A nanobody against TonB, substitution by substitution

Our target was TonB, a protein from Gammaproteobacteria: MKNNNTAPARTAPSTSTAAAKPTVTAPSGPRAISRVQPSYPARAQALRIEGTVRVKFDVSPDGRIDNLQILSAQPANMFEREVKSAMRRWRYEQGRPGTGVTMTIKFRLNGVEIN

We started from this nanobody: QVQLQESGGGLVQAGGSLRLSCAASGSTSNINIMGWYRQAPGKEREFVAGIARNRFINYADSVKGRFTISRDNAKNTVYLQMNSLKPEDTAVYYCAVALGTNGNTIHIDERNFNYWGQGTQVTVSS

Folding the sequences together gives this model.
């Protein structure tokens, strides 16, 4: 006896609301799924150097980062490599591409922060 | 089993501040990420901020510069200091935790969070 009161989905009678819903303003930009932490460079950690890197990038339709640019780095030539390495492993929601996303990555001795 | 209890919500005028707290109890030894999500009426739940055990921190763009997340690992408690509040910050705020070993990845997709609080209302009047 397979009493399946799990009405399969109550296959919804709901005809999709054909009236487009142009008033729904979900955030339209890229939506991150996961972000890998940039490693603290060993030299910077040993010297207790903190820093800030500003980046600009695009999000492709497959949810990966493209066209990553370092907008500024203070100090220069200290944190950029680790930022690039981590961001190659960031993942965004597929189908929500965007261009010109900017972010600031702060390297503090007590933790890395992404804004 | 992990239980989460949020506190600190309320009504505040635009420009004001609130501090949310969320304490985890139960089997808390494997908590890695503690975070905050919010859901306004008629909108989907959205990520606000997350903090890993090693204090790797992420903020949503809409709150950066105004909100500060922190945690006390000994108390298994996460805090959200919300400054310069705007009417669009009005929402139910949910605490969430993700289990796992120490990792260098913050999961922002809500499907990766294992336990959720009941929510606390934040209302920002004009």
């Amino acid at each position: 006896m397979k009493n399946n009161n799990t009405a399969p989905a109550r296959t919804a009678p709901s005809t999709s609301t054909a009236a487009a819903k142009p008033t729904v303003t979900a955030p339209s930009g890229p939506r991150a799924i996961s972000r890998v932490q940039p490693s603290y460079p060993a030299r910077a950690q040993a010297l207790r150097i903190e820093g800030t890197v500003r980046v600009k990038f695009d999000v492709s339709p497959d949810g990966r980062i493209d066209n990553l640019q370092i907008l500024s780095a203070q100090p220069a030539n200290m944190f950029e490599r680790e930022v690039k390495s981590a961001m190659r492993r960031w993942r965004y929601e597929q189908g929500r591409p965007g261009t010109g996303v900017t972010m600031t990555i702060k390297f503090r001795l007590n933790g890395v922060e992404i804004n | 089993q992990v239980q989460l209890q949020e506190s600190g919500g309320g009504l505040v005028q635009a420009g004001g501040s609130l501090r949310l707290s969320c304490a985890a109890s139960g089997s808390t030894s494997n908590i890695n990420i503690m975070g905050w999500y919010r859901q306004a009426p008629g909108k989907e739940r959205e990520f606000v901020a997350g903090i890993a055990r090693n204090r790797f921190i992420n903020y949503a763009d809409s709150v950066k510069g105004r909100f500060t997340i922190s945690r006390d690992n000994a108390k298994n408690t996460v805090y959200l200091q919300m400054n310069s509040l705007k009417p669009e910050d009005t929402a139910v705020y949910y605490c969430a935790v993700a289990l796992g070993t120490n990792g260098n990845t913050i999961h922002i997709d809500e499907r990766n969070f294992n336990y959720w609080g009941q929510g606390t209302q934040v209302t920002v009047s004009s």

Numbering runs sequentially along each chain, without an antibody scheme. All structures and effects on binding here were computed, reflecting a model's judgment of the interface rather than any measurement.

The site centered on two stretches of TonB, A32 to P38 and N110 to N115, both partly in strands. The nanobody's CDR3 paired backbone to backbone with the first, its CDR2 paired with the second, and its F56 lay against both. Each mutant was compared with the parent, the best design up to that point.

1. R55E+D109H was predicted to destabilize the complex severely. The nanobody's R55 had only grazed TonB's N110, G111 and V112, while D109 had rested on TonB's I33 and shared a backbone hydrogen bond with it. The mutant had no reliable pose, so we could not tell whether the charge reversal or the new ring was responsible.

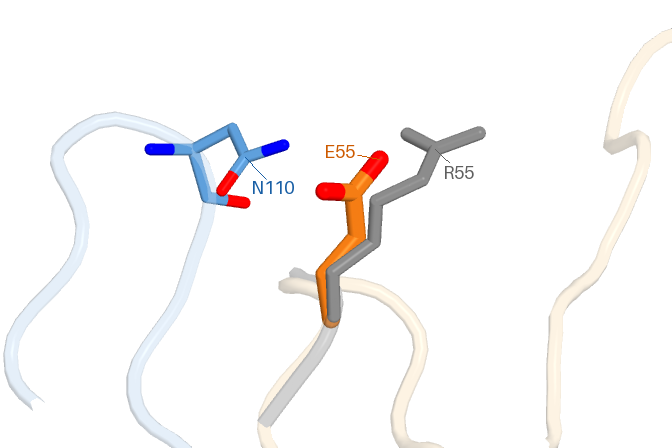
R55E near TonB's N110, overlaid on the parent's pose, with the old side chain gray, the new one orange and target residues blue. Only one of the repeated predictions is pictured each time, with dashes for its possible hydrogen bonds; the description keeps to bonds found in a majority of the models.

2. For H107K+I108V, the prediction was strong destabilization. I108 had packed against TonB's A32 and R35 and bonded to its I33 backbone, while H107 had brushed I33 and S34. Neither replacement held a steady contact. The pose shifted, and even CDR2 lost contacts with TonB's V36, E113 and I114.

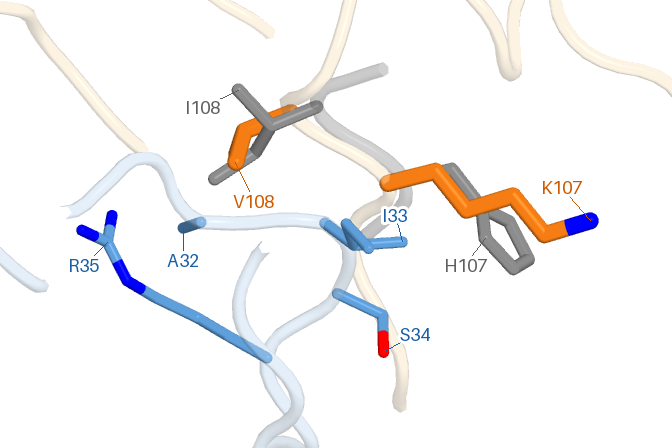
H107K+I108V beside TonB's A32, I33, S34 and R35.

3. I106L+N112L was predicted to stabilize the complex, and it became the parent. L106 kept the backbone hydrogen bond to TonB's R35, and the pose shifted. N112 had made no steady contact, whereas L112 just reached TonB's I33. A hydrophobic neighbor may suit that isoleucine, though the contact was faint and neither substitution was tested alone.

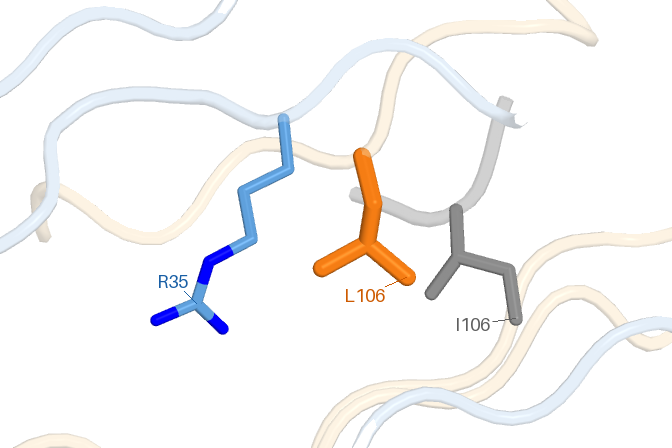
I106L beside TonB's R35.

4. With A52N+R55L+I57R, the model predicted a more stable complex, so all three were carried forward. N52 hydrogen-bonded to TonB's Q37, which alanine's side chain could not do, while the nanobody's N54 lost its bond there. R57 kept the backbone pairing with TonB's V112 and I114 and the packing on E113, and added a hydrogen bond to the N110 backbone. L55 stayed peripheral. F56 gained contact with TonB's R35, although Y59 lost its backbone bond to I114 and E44 its salt bridge to TonB's R31. The new polar contacts plausibly outweighed these losses.

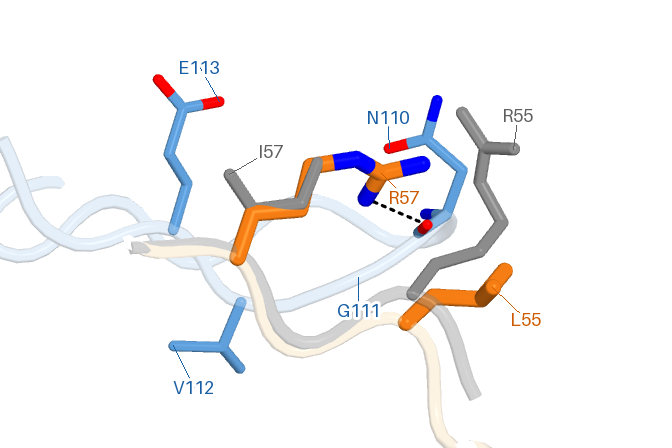
R55L+I57R beside TonB's N110, G111, V112 and E113.

5. Predicted stability fell sharply with R57M+D109S, and no dependable pose remained. Methionine could not supply arginine's hydrogen bond to TonB's N110, but the earlier I57 had managed without it. Serine also changed the residue lying against TonB's I33, so the cause stayed open.

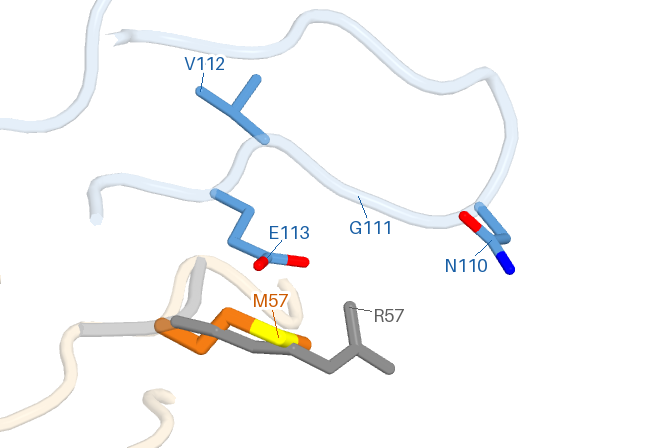
R57M overlaid on the parent's pose, beside TonB's N110 to E113.

6. L106Q+I108V+Y115R was predicted to destabilize the complex. Q106 preserved the backbone bond to TonB's R35, and position 115 made no steady contact before or after. V108 still met TonB's A32 and I33 but no longer packed on R35. Both valine mutants had lost that packing, suggesting that this side chain was one carbon too short.

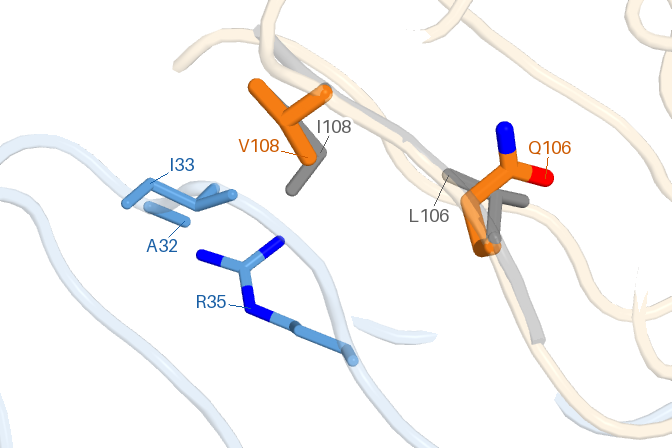
L106Q+I108V beside TonB's A32, I33 and R35.

7. H107M+D109R also gave a predicted loss of stability. M107 brushed TonB's I33 and S34 as histidine had, and R109 retained aspartate's backbone bond and packing with I33. The contacts did not explain the decline.

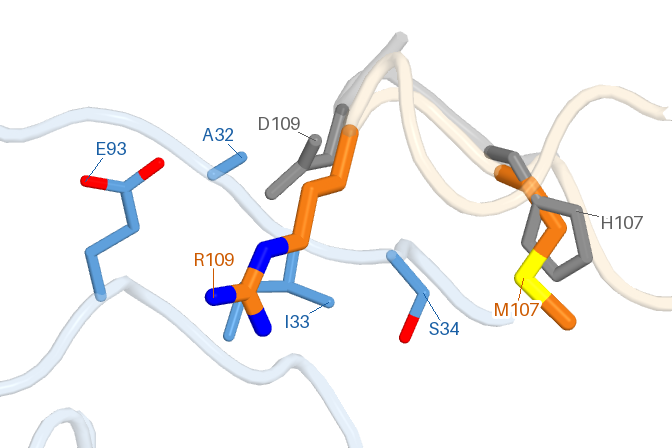
H107M+D109R beside TonB's A32, I33, S34 and E93.

8. The model predicted that N52Y+F113L would greatly destabilize the complex. N52 had hydrogen-bonded to TonB's Q37, while F113 had no steady contact with the target. No convincing pose emerged. Tyrosine may have been too large for a position that had accepted alanine and asparagine, or F113 may have supported CDR3 from within.

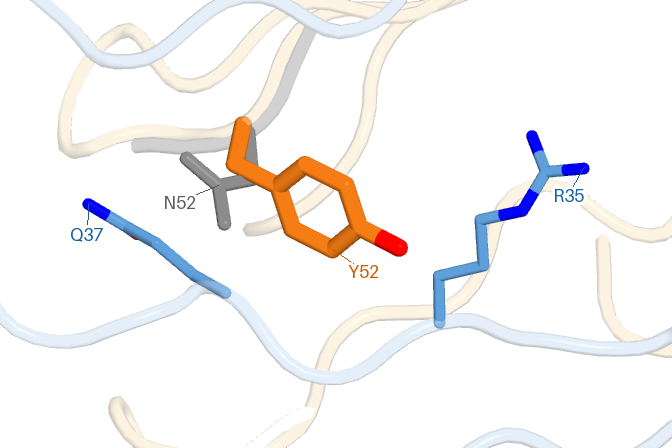
N52Y overlaid on the parent's pose, beside TonB's R35 and Q37.

9. F56V+N104P brought a large predicted destabilization. F56 had spanned TonB's R35 to P38, V112 and I114, and N104 had shared a backbone bond with Q37. The mutant could not be placed reliably. Valine offers much less surface than a phenyl ring, and proline restricts the backbone and lacks its amide hydrogen, so either could have contributed.

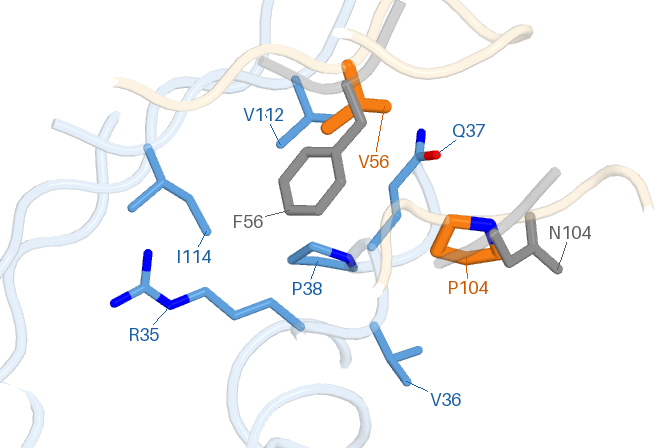
F56V+N104P overlaid on the parent's pose, with TonB's R35 to P38, V112 and I114.

10. F56T+L106W was likewise predicted to be heavily destabilizing, leaving the pose uncertain. Threonine put a small, polar group where the ring had covered a largely hydrophobic patch. Tryptophan added bulk where L106 had paired with TonB's R35, a second possible cause.

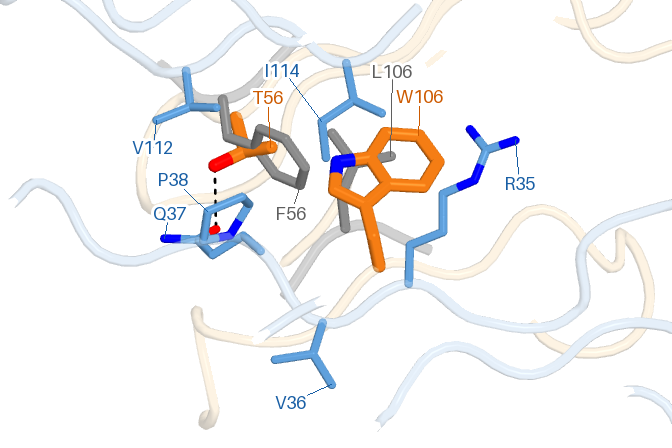
F56T+L106W beside TonB's R35 to P38, V112 and I114.

11. L55M+N114D left predicted stability essentially unchanged, and the parent stayed. Methionine skimmed TonB's N110 to V112 just as leucine had, and D114 gave up only a faint contact with TonB's N3. Both positions appeared to contribute little.

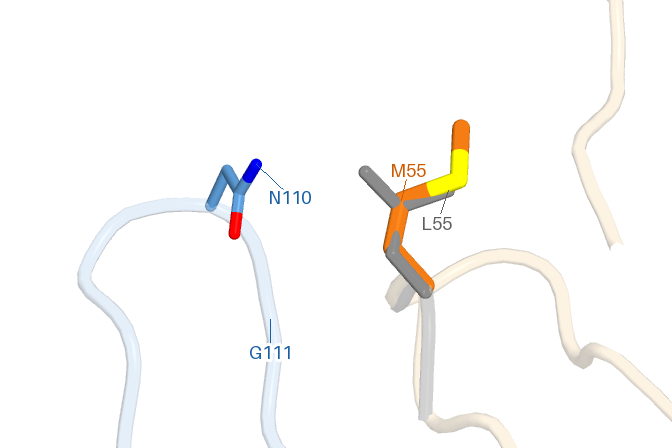
L55M beside TonB's N110 and G111.

12. For F56Y+N58S+H107L, the predicted destabilization was severe, with no trustworthy pose. N58 had hydrogen-bonded to TonB's R35 and packed on I114, contacts that the shorter serine might not reach. Tyrosine kept the ring at 56 but added a hydroxyl, and H107 had been only a marginal contact. This mutant could not show whether tyrosine alone was tolerable.

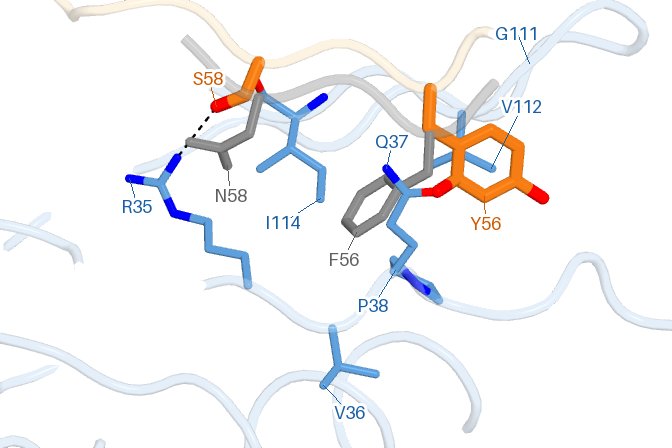
F56Y+N58S beside TonB's R35 to P38, G111, V112 and I114.

13. L55A+T105P+I108L was predicted neither to stabilize nor to destabilize the complex appreciably, and was not kept. Positions 55 and 105 touched TonB lightly before and after. L108 maintained isoleucine's contacts, including R35, and added TonB's S34, consistent with a need for more reach than valine offered. H107 gained a hydrogen bond to S34 and Y59 recovered its backbone bond to I114, without a net benefit.

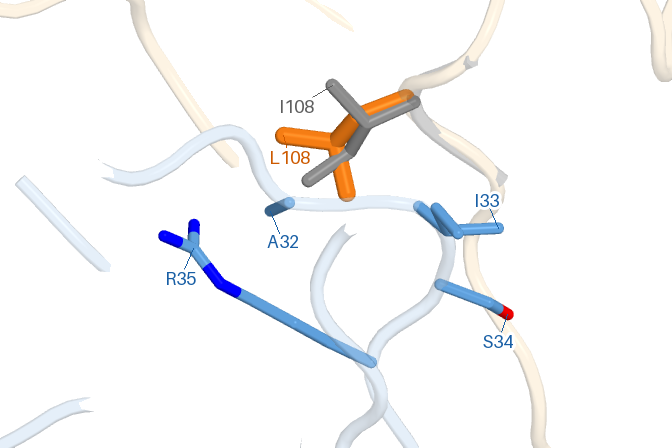
I108L beside TonB's A32, I33, S34 and R35.

14. F56N+R57W+F113S came out as strongly destabilizing in the prediction, with no settled pose. It removed both the phenyl ring bridging TonB's two stretches and the arginine that bonded to its N110, along with the noncontacting F113. Every replacement of F56 had now fared badly, though always alongside other substitutions.

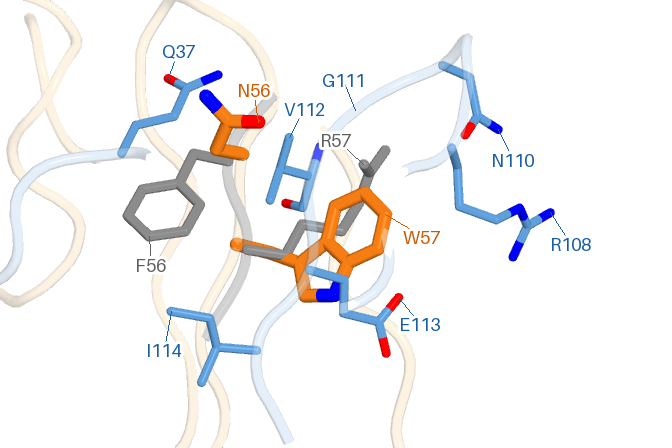
F56N+R57W overlaid on the parent's pose, with TonB's Q37, R108 and N110 to I114.

15. N104S+L106I made little difference to predicted stability and was set aside. Both residues kept their backbone bonds, to TonB's Q37 and R35 respectively, so the main chain seemed to matter most here. Y59 regained its bond to TonB's I114, while N58 stopped packing there. That I106 could return without evident cost hinted that mutant 3 owed more to L112.

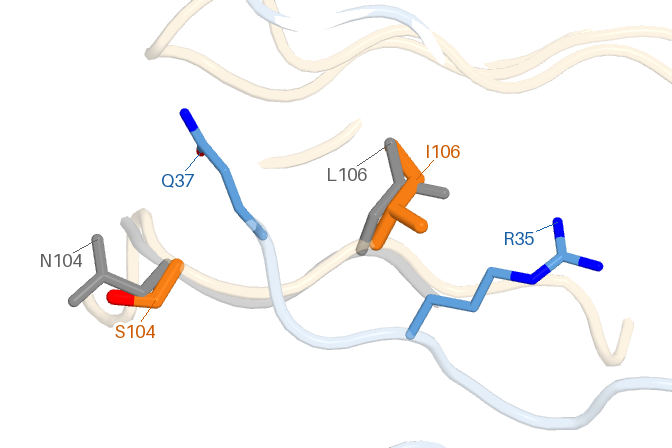
N104S+L106I beside TonB's R35 and Q37.

16. I33T+D109A was predicted to stabilize the complex and became the parent. The nanobody's residue 33, in CDR1, had no steady target contact in either form. A109 preserved the backbone bond and packing with TonB's I33, and L112 now packed there too, while F56 lost contact with V36. A small nonpolar residue may suit this hydrophobic spot better than a carboxylate, but the two substitutions were not separated.

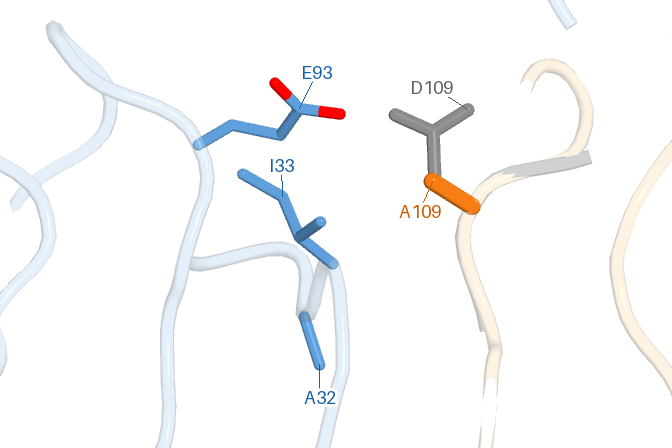
D109A beside TonB's A32, I33 and E93.

Mutant 16 was the best design overall, with a confidently modelled interface and far greater predicted stability than the start. It carried I33T+A52N+R55L+I57R+I106L+D109A+N112L: QVQLQESGGGLVQAGGSLRLSCAASGSTSNINTMGWYRQAPGKEREFVAGINRNLFRNYADSVKGRFTISRDNAKNTVYLQMNSLKPEDTAVYYCAVALGTNGNTLHIAERLFNYWGQGTQVTVSS

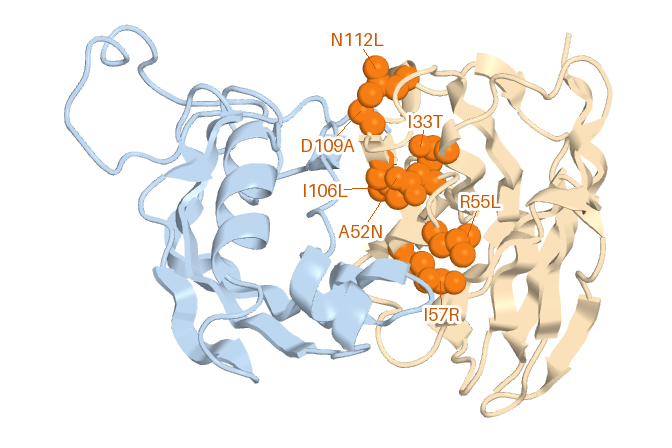
The final complex, with TonB pale blue, the nanobody pale orange and side chains that differ from the start as orange spheres.

So what did TonB want? The predictions favored backbone pairing along both stretches: nanobody positions 104, 106, 108 and 109 with TonB's Q37, R35 and I33, and position 57 with its V112 and I114. Between them they favored phenylalanine at 56, flanked by hydrogen-bonding side chains, with N52 reaching TonB's Q37, R57 its N110 backbone and N58 its R35. Around TonB's A32 and I33 they favored nonpolar residues: isoleucine or leucine at 108, alanine at 109 and leucine at 112. The best design also placed the nanobody's R111 in a salt bridge with TonB's E93, and its Y59 and K64 against E113 and N115, though none of these positions was varied.

Position 55 accepted leucine, methionine or alanine. The predictions argued against replacing F56 or shortening 108 to valine and, more tentatively, against large aromatics at 52, 57 or 106 and proline at 104. Because substitutions always came in groups, each of these preferences remained an inference.